User: My target is a bacterial ribosome-associated protein. What site does this antibody Fv cover?

Target: MEAFIIEGEYIQLNQLLKALFWVGTGGEAMLRISQGEVQVNGVVTTVKRKKLYPGDTVSFNGQTILVQ

Starting Fv: VH: EVQLVESGGGLVQPGGSLRLSCAASGFTLNNNEINWVRQAPGKGLEWVGEINSVSGVLTTHYAESVKGRFTISRDDSKNSLYLQMNSLKTEDTAVYYCARMPIRRSGSTDPDELKAPWGQGTTVTVSS VL: DIVMTQTPLSLSVTPGQPASISCKSSQSLVQTGGRLDLNWVLQKPGQSPQRLIYEASNRDSGVPDRFSGSGSGTDFTLKISRVEAEDVGVYYCMQSYDDITFGQGTKLEIK

Modelled complex:
């Protein structure tokens, strides 16, 4: 499983999707999250600014990343 | 010392524009969440929007009441961020603050990384 | 938006007596790992706001230990064990779970 290393204690979900190029724009990130297309730790979330900490996993469109 | 200082407030007519500045000192804007918060005369605090960065990835987000009219940007060479306010309405009359929501570096014990300063505020008056 | 409801909206306290302010959120503020995205902010007369408490119960540096925060999920409390004259001002709860929202504020006055 690939990892995304963060410098601070957390990254917001919308930021992570943009940083991984899993979405093209911040607006697309917000839309996809609100539509229930994103899972955090195996659970669908619609919280666009959900905080992700080291150890969290995010899944979208068949891809999964580990936050470290 | 970790500080934020706002400037650029003034009197403007409805439909006008104004740009506020927020100068940071004692820290750099990277890996920080900075928020604009406003307070109408005699009222409580209302969030306006945020600018947030992680690993060079910059995001902004706005309260629904200002979306499409206000834009937050930053200039790293001046260690400053800006609130561009367009199509101003009388209900935008307020004192505008910038405030840091700290994001501590993983494993850090630096107490400055936990500080959440607010600026002194700058006053915007929108009236005919 | 997450609605934050404070009670009371106004509080008049004799110096040396305790004070308690309640804050309720319209949804849970529990993040991954059990962290609570609830903060308390004080605005003293004529001053800008300042954060007192973060993550529901942690005092910021320089905040006297007579201030304590508690709560979980949707119900949060700020307590002042012995109110002093310097404690006057408006207290806001503030959530940072999603888009930031504030309670209405509680004005604390000395009786």
């Amino acid at each position: 499983m690939e990892a995304f290393i963060i410098e601070g204690e957390y990254i917001q979900l919308n930021q992570l999707l943009k940083a991984l190029f899993w979405v093209g724009t911040g607006g697309e990130a917000m839309l996809r999250i609100s539509q229930g297309e994103v899972q955090v730790n195996g659970v669908v979330t619609t919280v666009k600014r959900k905080k992700l900490y080291p150890g969290d996993t995010v899944s979208f469109n068949g891809q999964t990343i580990l936050v470290q | 010392e970790v500080q934020l200082v706002e400037s650029g407030g003034g009197l403007v007519q409805p439909g006008g524009s104004l740009r506020l500045s927020c100068a940071a000192s004692g820290f750099t804007l990277n890996n920080n969440e900075i928020n604009w918060v406003r307070q109408a005369p005699g009222k409580g605090l209302e969030w306006v929007g945020e600018i947030n960065s992680v690993s060079g990835v910059l995001t902004t987000h706005y309260a629904e009441s200002v979306k499409g009219r206000f834009t937050i940007s930053r200039d790293d060479s001046k260690n400053s961020l800006y609130l561009q306010m367009n199509s101003l309405k009388t209900e935008d009359t307020a004192v505008y603050y910038c405030a840091r929501m700290p994001i501590r570096r993983s494993g850090s014990t630096d107490p400055d990384e936990l500080k959440a300063p607010w600026g002194q505020g700058t006053t915007v008056t929108v009236s005919s | 938006d997450i609605v934050m409801t404070q009670t009371p909206l106004s509080l008049s306290v004799t110096p040396g007596q305790p004070a308690s302010i309640s804050c309720k959120s319209s949804q849970s503020l529990v993040q991954t790992g059990g962290r609570l995205d609830l903060n308390w902010v004080l605005q003293k007369p004529g001053q800008s706001p300042q954060r007192l408490i973060y993550e529901a119960s942690n005092r910021d540096s320089g905040v006297p230990d007579r201030f304590s925060g508690s709560g979980s999920g949707t119900d949060f409390t700020l307590k002042i064990s012995r109110v002093e004259a310097e404690d006057v001002g408006v207290y806001y709860c503030m959530q940072s779970y999603d888009d930031i929202t504030f309670g209405q504020g509680t004005k604390l006055e000395i009786k």

Advisor: The site spans an acidic loop around target E7 and E9, a helix carrying Q15 and K18, and a largely basic stretch from V47 to Y53. The heavy chain covers the loop and helix and reaches target R49, while the light chain sits around K51 and Y53. Numbering is sequential along each chain. All structures and binding effects here are computed predictions, not measurements.

User: With this design as the template, what does light-chain R35→I do?

Advisor: The arginine, in CDR-L1, rests against target Y53. Predicted binding is essentially unchanged, so the template stays. Isoleucine meets the same ring, suggesting that this contact needs no positive charge.

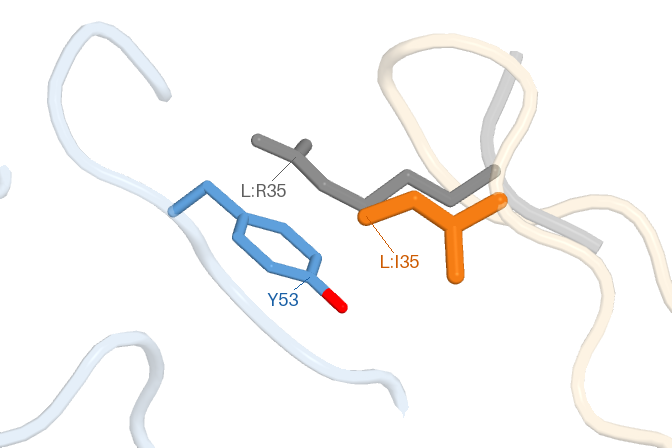
Light-chain R35→I is shown with the old side chain in gray, the new one in orange and target Y53 in blue. Throughout, dashed lines are the polar contacts of just the one model drawn; the text goes by what most predictions agree on, which may be fewer bonds.

User: What about heavy-chain S106→R?

Advisor: This CDR-H3 serine makes a backbone-to-backbone hydrogen bond with target E7. Predicted affinity is higher with arginine, and the variant becomes the template. Arginine keeps that bond, adds hydrogen bonds to the backbone of target I6 and Q68, and lies against E7, G8, E9 and P54. It probably helps by covering surface that serine cannot reach.

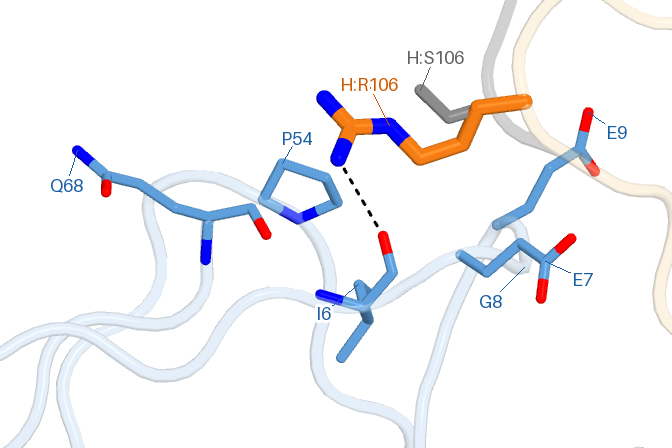
Heavy-chain S106→R appears with target I6, E7, G8, E9, P54 and Q68.

User: And heavy-chain N30→D?

Advisor: The asparagine, in CDR-H1, has no lasting contact with the target. Computed binding holds about level, and the template is kept. Aspartate makes no steady contact either, which may be why its charge matters little.

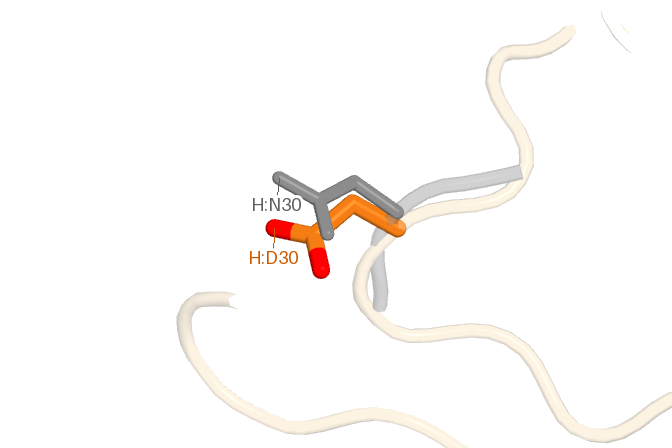
Heavy-chain N30→D is shown with no target residue near enough to draw.

User: How does heavy-chain P102→I fare?

Advisor: This CDR-H3 proline only grazes target Y10. The variant is expected to be a weaker binder, so proline stays. Isoleucine finds no steady partner, and heavy-chain R105 and R106 lose their packing against target E7, although hydrogen bonds to target Y10 and Q12 appear elsewhere. Proline may hold the loop in a useful shape.

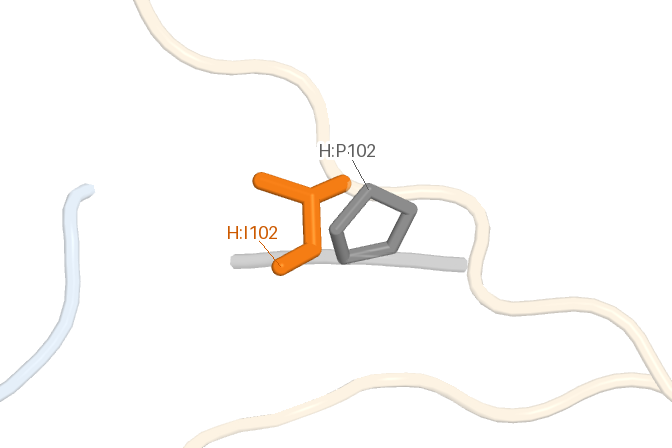
Heavy-chain P102→I appears with no target residue within drawing range.

User: What happens with heavy-chain V54→A?

Advisor: The valine, in CDR-H2, touches target I11 and Q15. Predicted affinity is about the same, leaving the template as it is. Alanine retains only the I11 contact, but a new backbone hydrogen bond from heavy-chain N52 to target Q15 may compensate.

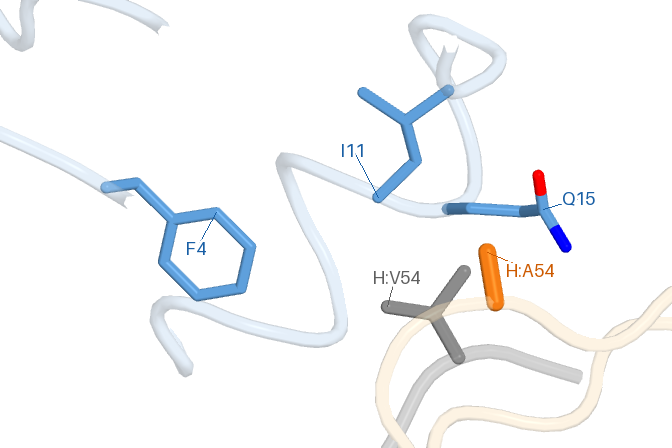
Heavy-chain V54→A is drawn with target F4, I11 and Q15.

User: And light-chain Q31→T together with R35→K?

Advisor: In CDR-L1, the glutamine lies against target K51 and the arginine against Y53. Computed binding goes up, and both substitutions enter the template. Threonine now sits against Y53, lysine only brushes it, and light-chain S96 loses a hydrogen bond to target K51. The compact threonine may fit better beside the ring, but neither substitution can be credited alone.

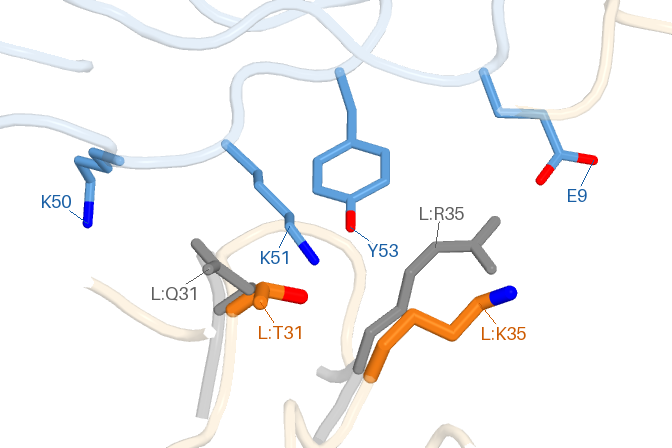
Light-chain Q31→T and R35→K appear with target E9, K50, K51 and Y53.

User: What does heavy-chain R106→G do?

Advisor: The arginine runs along target E7 to E9 and reaches I6, P54 and Q68. Predicted binding is reduced, so arginine remains. Glycine hardly meets E7 and loses the backbone hydrogen bond there. Lost packing and a more flexible loop probably outweigh the contacts gained elsewhere.

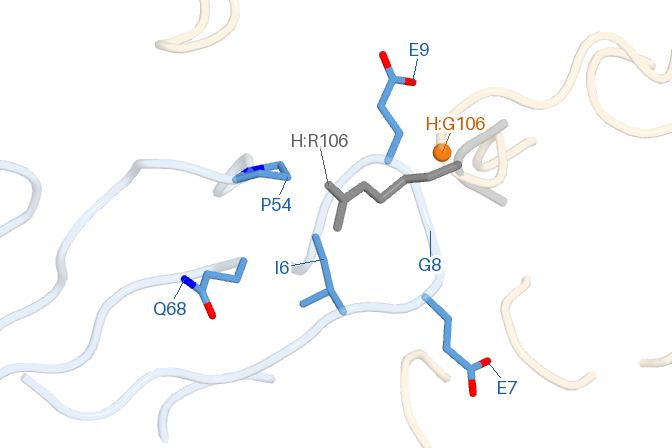
Heavy-chain R106→G is shown with target I6 to E9, P54 and Q68.

User: How about light-chain G33→A?

Advisor: This CDR-L1 glycine makes only glancing contact with target Y53. The variant is expected to be a stronger binder and becomes the template. Alanine settles against Y53, and neighboring light-chain T32 gains packing against target D56. The added methyl group plausibly fills a small gap and steadies the loop.

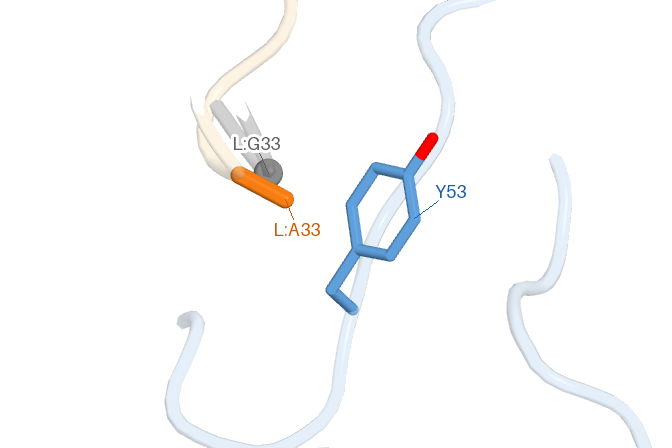
Light-chain G33→A is drawn beside target Y53.

User: What about heavy-chain V54→S with light-chain S96→G?

Advisor: The valine contacts target I11 and Q15, while the CDR-L3 serine just reaches K51. Computed binding hardly moves, and neither substitution is kept. The new serine skims target Y10, I11 and Q15, and the glycine skims R49 and K51. New heavy-chain hydrogen bonds to target E7 and Q15 may offset the lost packing.

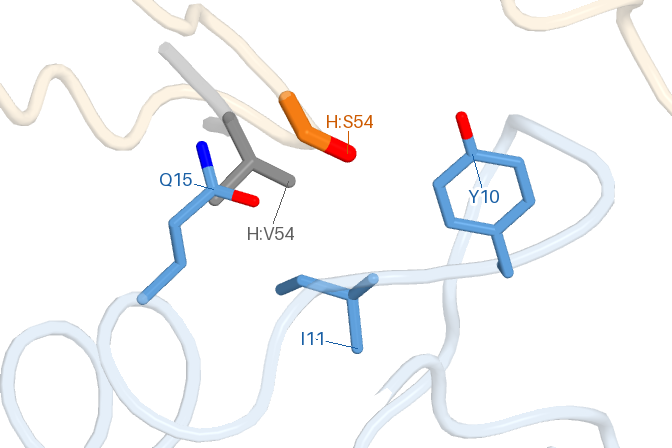
Heavy-chain V54→S appears with target Y10, I11 and Q15.

User: And heavy-chain I103→Y with light-chain T32→E?

Advisor: The CDR-H3 isoleucine rests on target G8 and Y10, and the CDR-L1 threonine touches and hydrogen-bonds to D56. Predicted affinity is lower, so the template stands. Tyrosine keeps the G8 and Y10 contacts and bonds to their backbone. Glutamate gains a salt bridge with target K50, a hydrogen bond to N41 and contact with Y53, but puts negative charge near D56. That repulsion may contribute, as may CDR-H2 losing packing against target I11 and Q15, though the two substitutions' effects cannot be separated.

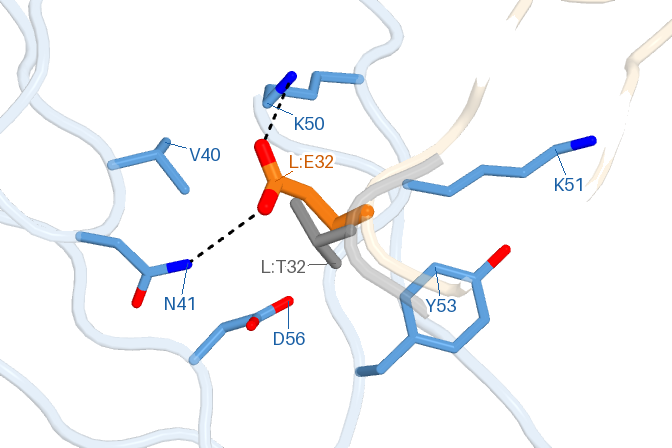
Light-chain T32→E is shown with target N41, K50, Y53 and D56.

User: What does light-chain T31→F do?

Advisor: The threonine sits against target Y53. Computed binding goes down sharply, and threonine is retained. Phenylalanine touches target K50, K51 and Y53, but light-chain T32 loses its packing against target D56. The bulky ring may shift the loop out of position despite making more contacts itself.

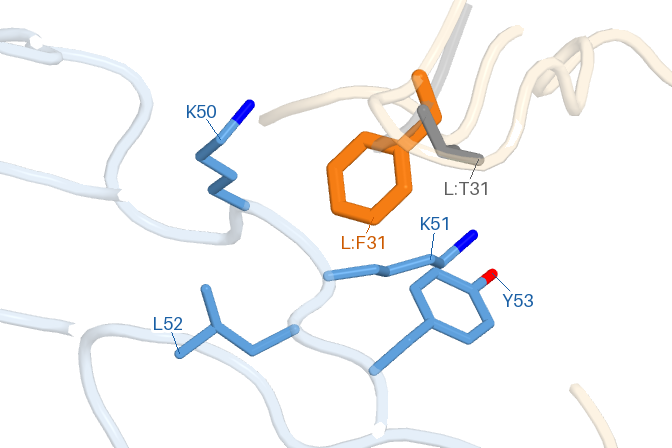
Light-chain T31→F is drawn with target K50, K51, L52 and Y53.

User: How does heavy-chain R106→A compare?

Advisor: The arginine covers target E7 to E9 and P54, with hydrogen bonds to I6, E7 and Q68. With alanine, predicted affinity is lower, and the template stays. Only a faint contact with E7 remains. Alanine is less flexible than glycine, so missing side-chain bulk is the likelier explanation for both.

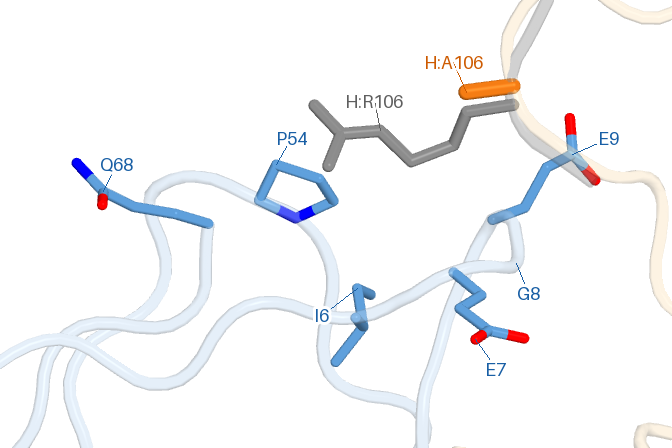
Heavy-chain R106→A appears with target I6 to E9, P54 and Q68.

User: And heavy-chain R106→I?

Advisor: This replaces the same arginine along the target's acidic loop. Predicted binding is about unchanged, and the template keeps arginine. Isoleucine lies against target I6 through E9 and preserves the backbone hydrogen bond with E7. This suggests that covering the loop matters more than carrying a positive charge.

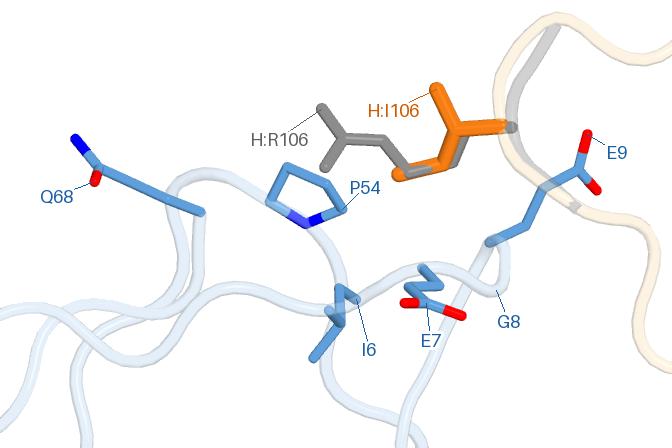
Heavy-chain R106→I is shown beside target I6 to E9, P54 and Q68.

User: What about heavy-chain R106→S with P111→S?

Advisor: The arginine spans target E7 to E9, whereas the proline, also in CDR-H3, has no steady partner. This variant is expected to be a weaker binder and is set aside. Serine 106 scarcely reaches E7, and serine 111 makes no lasting contact. Light-chain K35 gains a salt bridge with target E9, but light-chain E55 brings a like charge near E9. The result fits the other small residues at 106, although losing the proline may also matter.

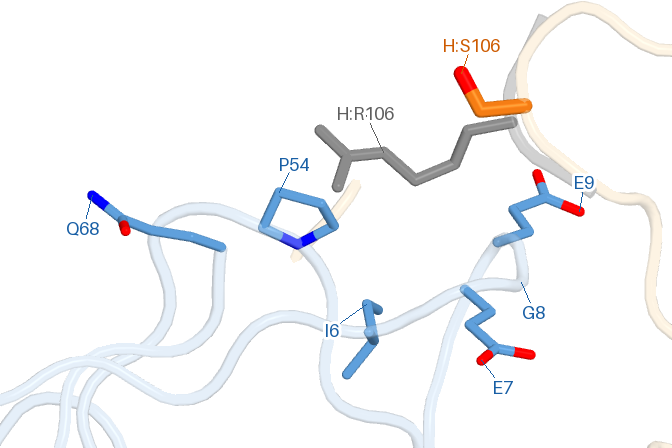
Heavy-chain R106→S is drawn with target I6 to E9, P54 and Q68.

User: What happens with light-chain T32→H?

Advisor: The threonine nestles against target D56 and hydrogen-bonds to it. Predicted binding is greatly reduced, so threonine stays. Histidine touches and hydrogen-bonds to target K50 instead. As with glutamate here, reaching K50 seems a poor exchange for the D56 interaction.

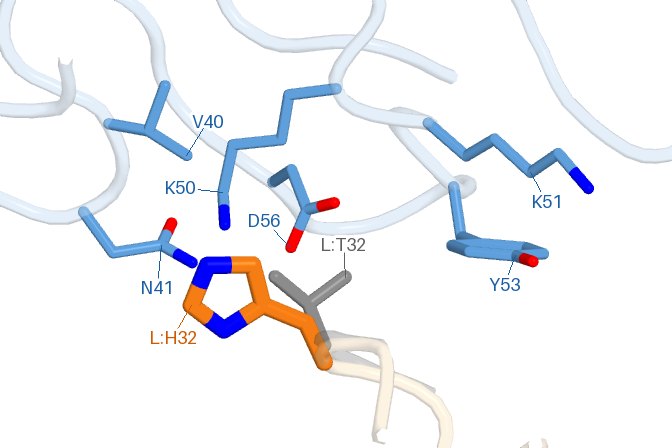
Light-chain T32→H appears with target N41, K50, Y53 and D56.

User: Which design ranks best overall?

Advisor: It is the template carrying heavy-chain S106→R and light-chain Q31→T, G33→A and R35→K. Its predicted affinity is much higher than the starting design's, and its interface is modelled with confidence.

Final Fv: VH: EVQLVESGGGLVQPGGSLRLSCAASGFTLNNNEINWVRQAPGKGLEWVGEINSVSGVLTTHYAESVKGRFTISRDDSKNSLYLQMNSLKTEDTAVYYCARMPIRRRGSTDPDELKAPWGQGTTVTVSS VL: DIVMTQTPLSLSVTPGQPASISCKSSQSLVTTAGKLDLNWVLQKPGQSPQRLIYEASNRDSGVPDRFSGSGSGTDFTLKISRVEAEDVGVYYCMQSYDDITFGQGTKLEIK

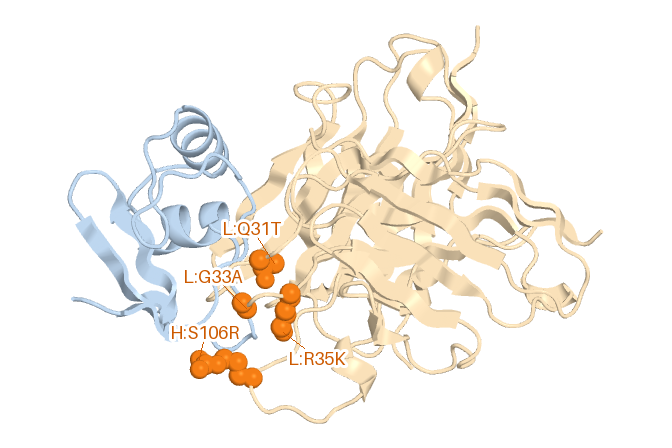
The final complex shows the target in pale blue and the binder in pale orange, with side chains that differ from the start as orange spheres.

User: So what does this target want from a binder?

Advisor: Along the acidic loop, the predictions favor a substantial side chain at heavy-chain 106, either arginine or isoleucine, with proline at heavy-chain 102. Around target Y53 and D56, they favor compact residues: light-chain T31 and A33 against the ring, and T32 hydrogen-bonded to the aspartate.

The modelled interface also rests on salt bridges that these variants do not test directly: heavy-chain E33 and E50 with target R49, heavy-chain R104 with target E9, and light-chain D37 and D99 with target K51 and K48, respectively. Heavy-chain 30 and 54 and light-chain 35 appear more tolerant of change.

The predictions disfavor small residues at heavy-chain 106, a bulky ring at light-chain 31, and substitutions at light-chain 32 that give up target D56, even when they add contacts elsewhere.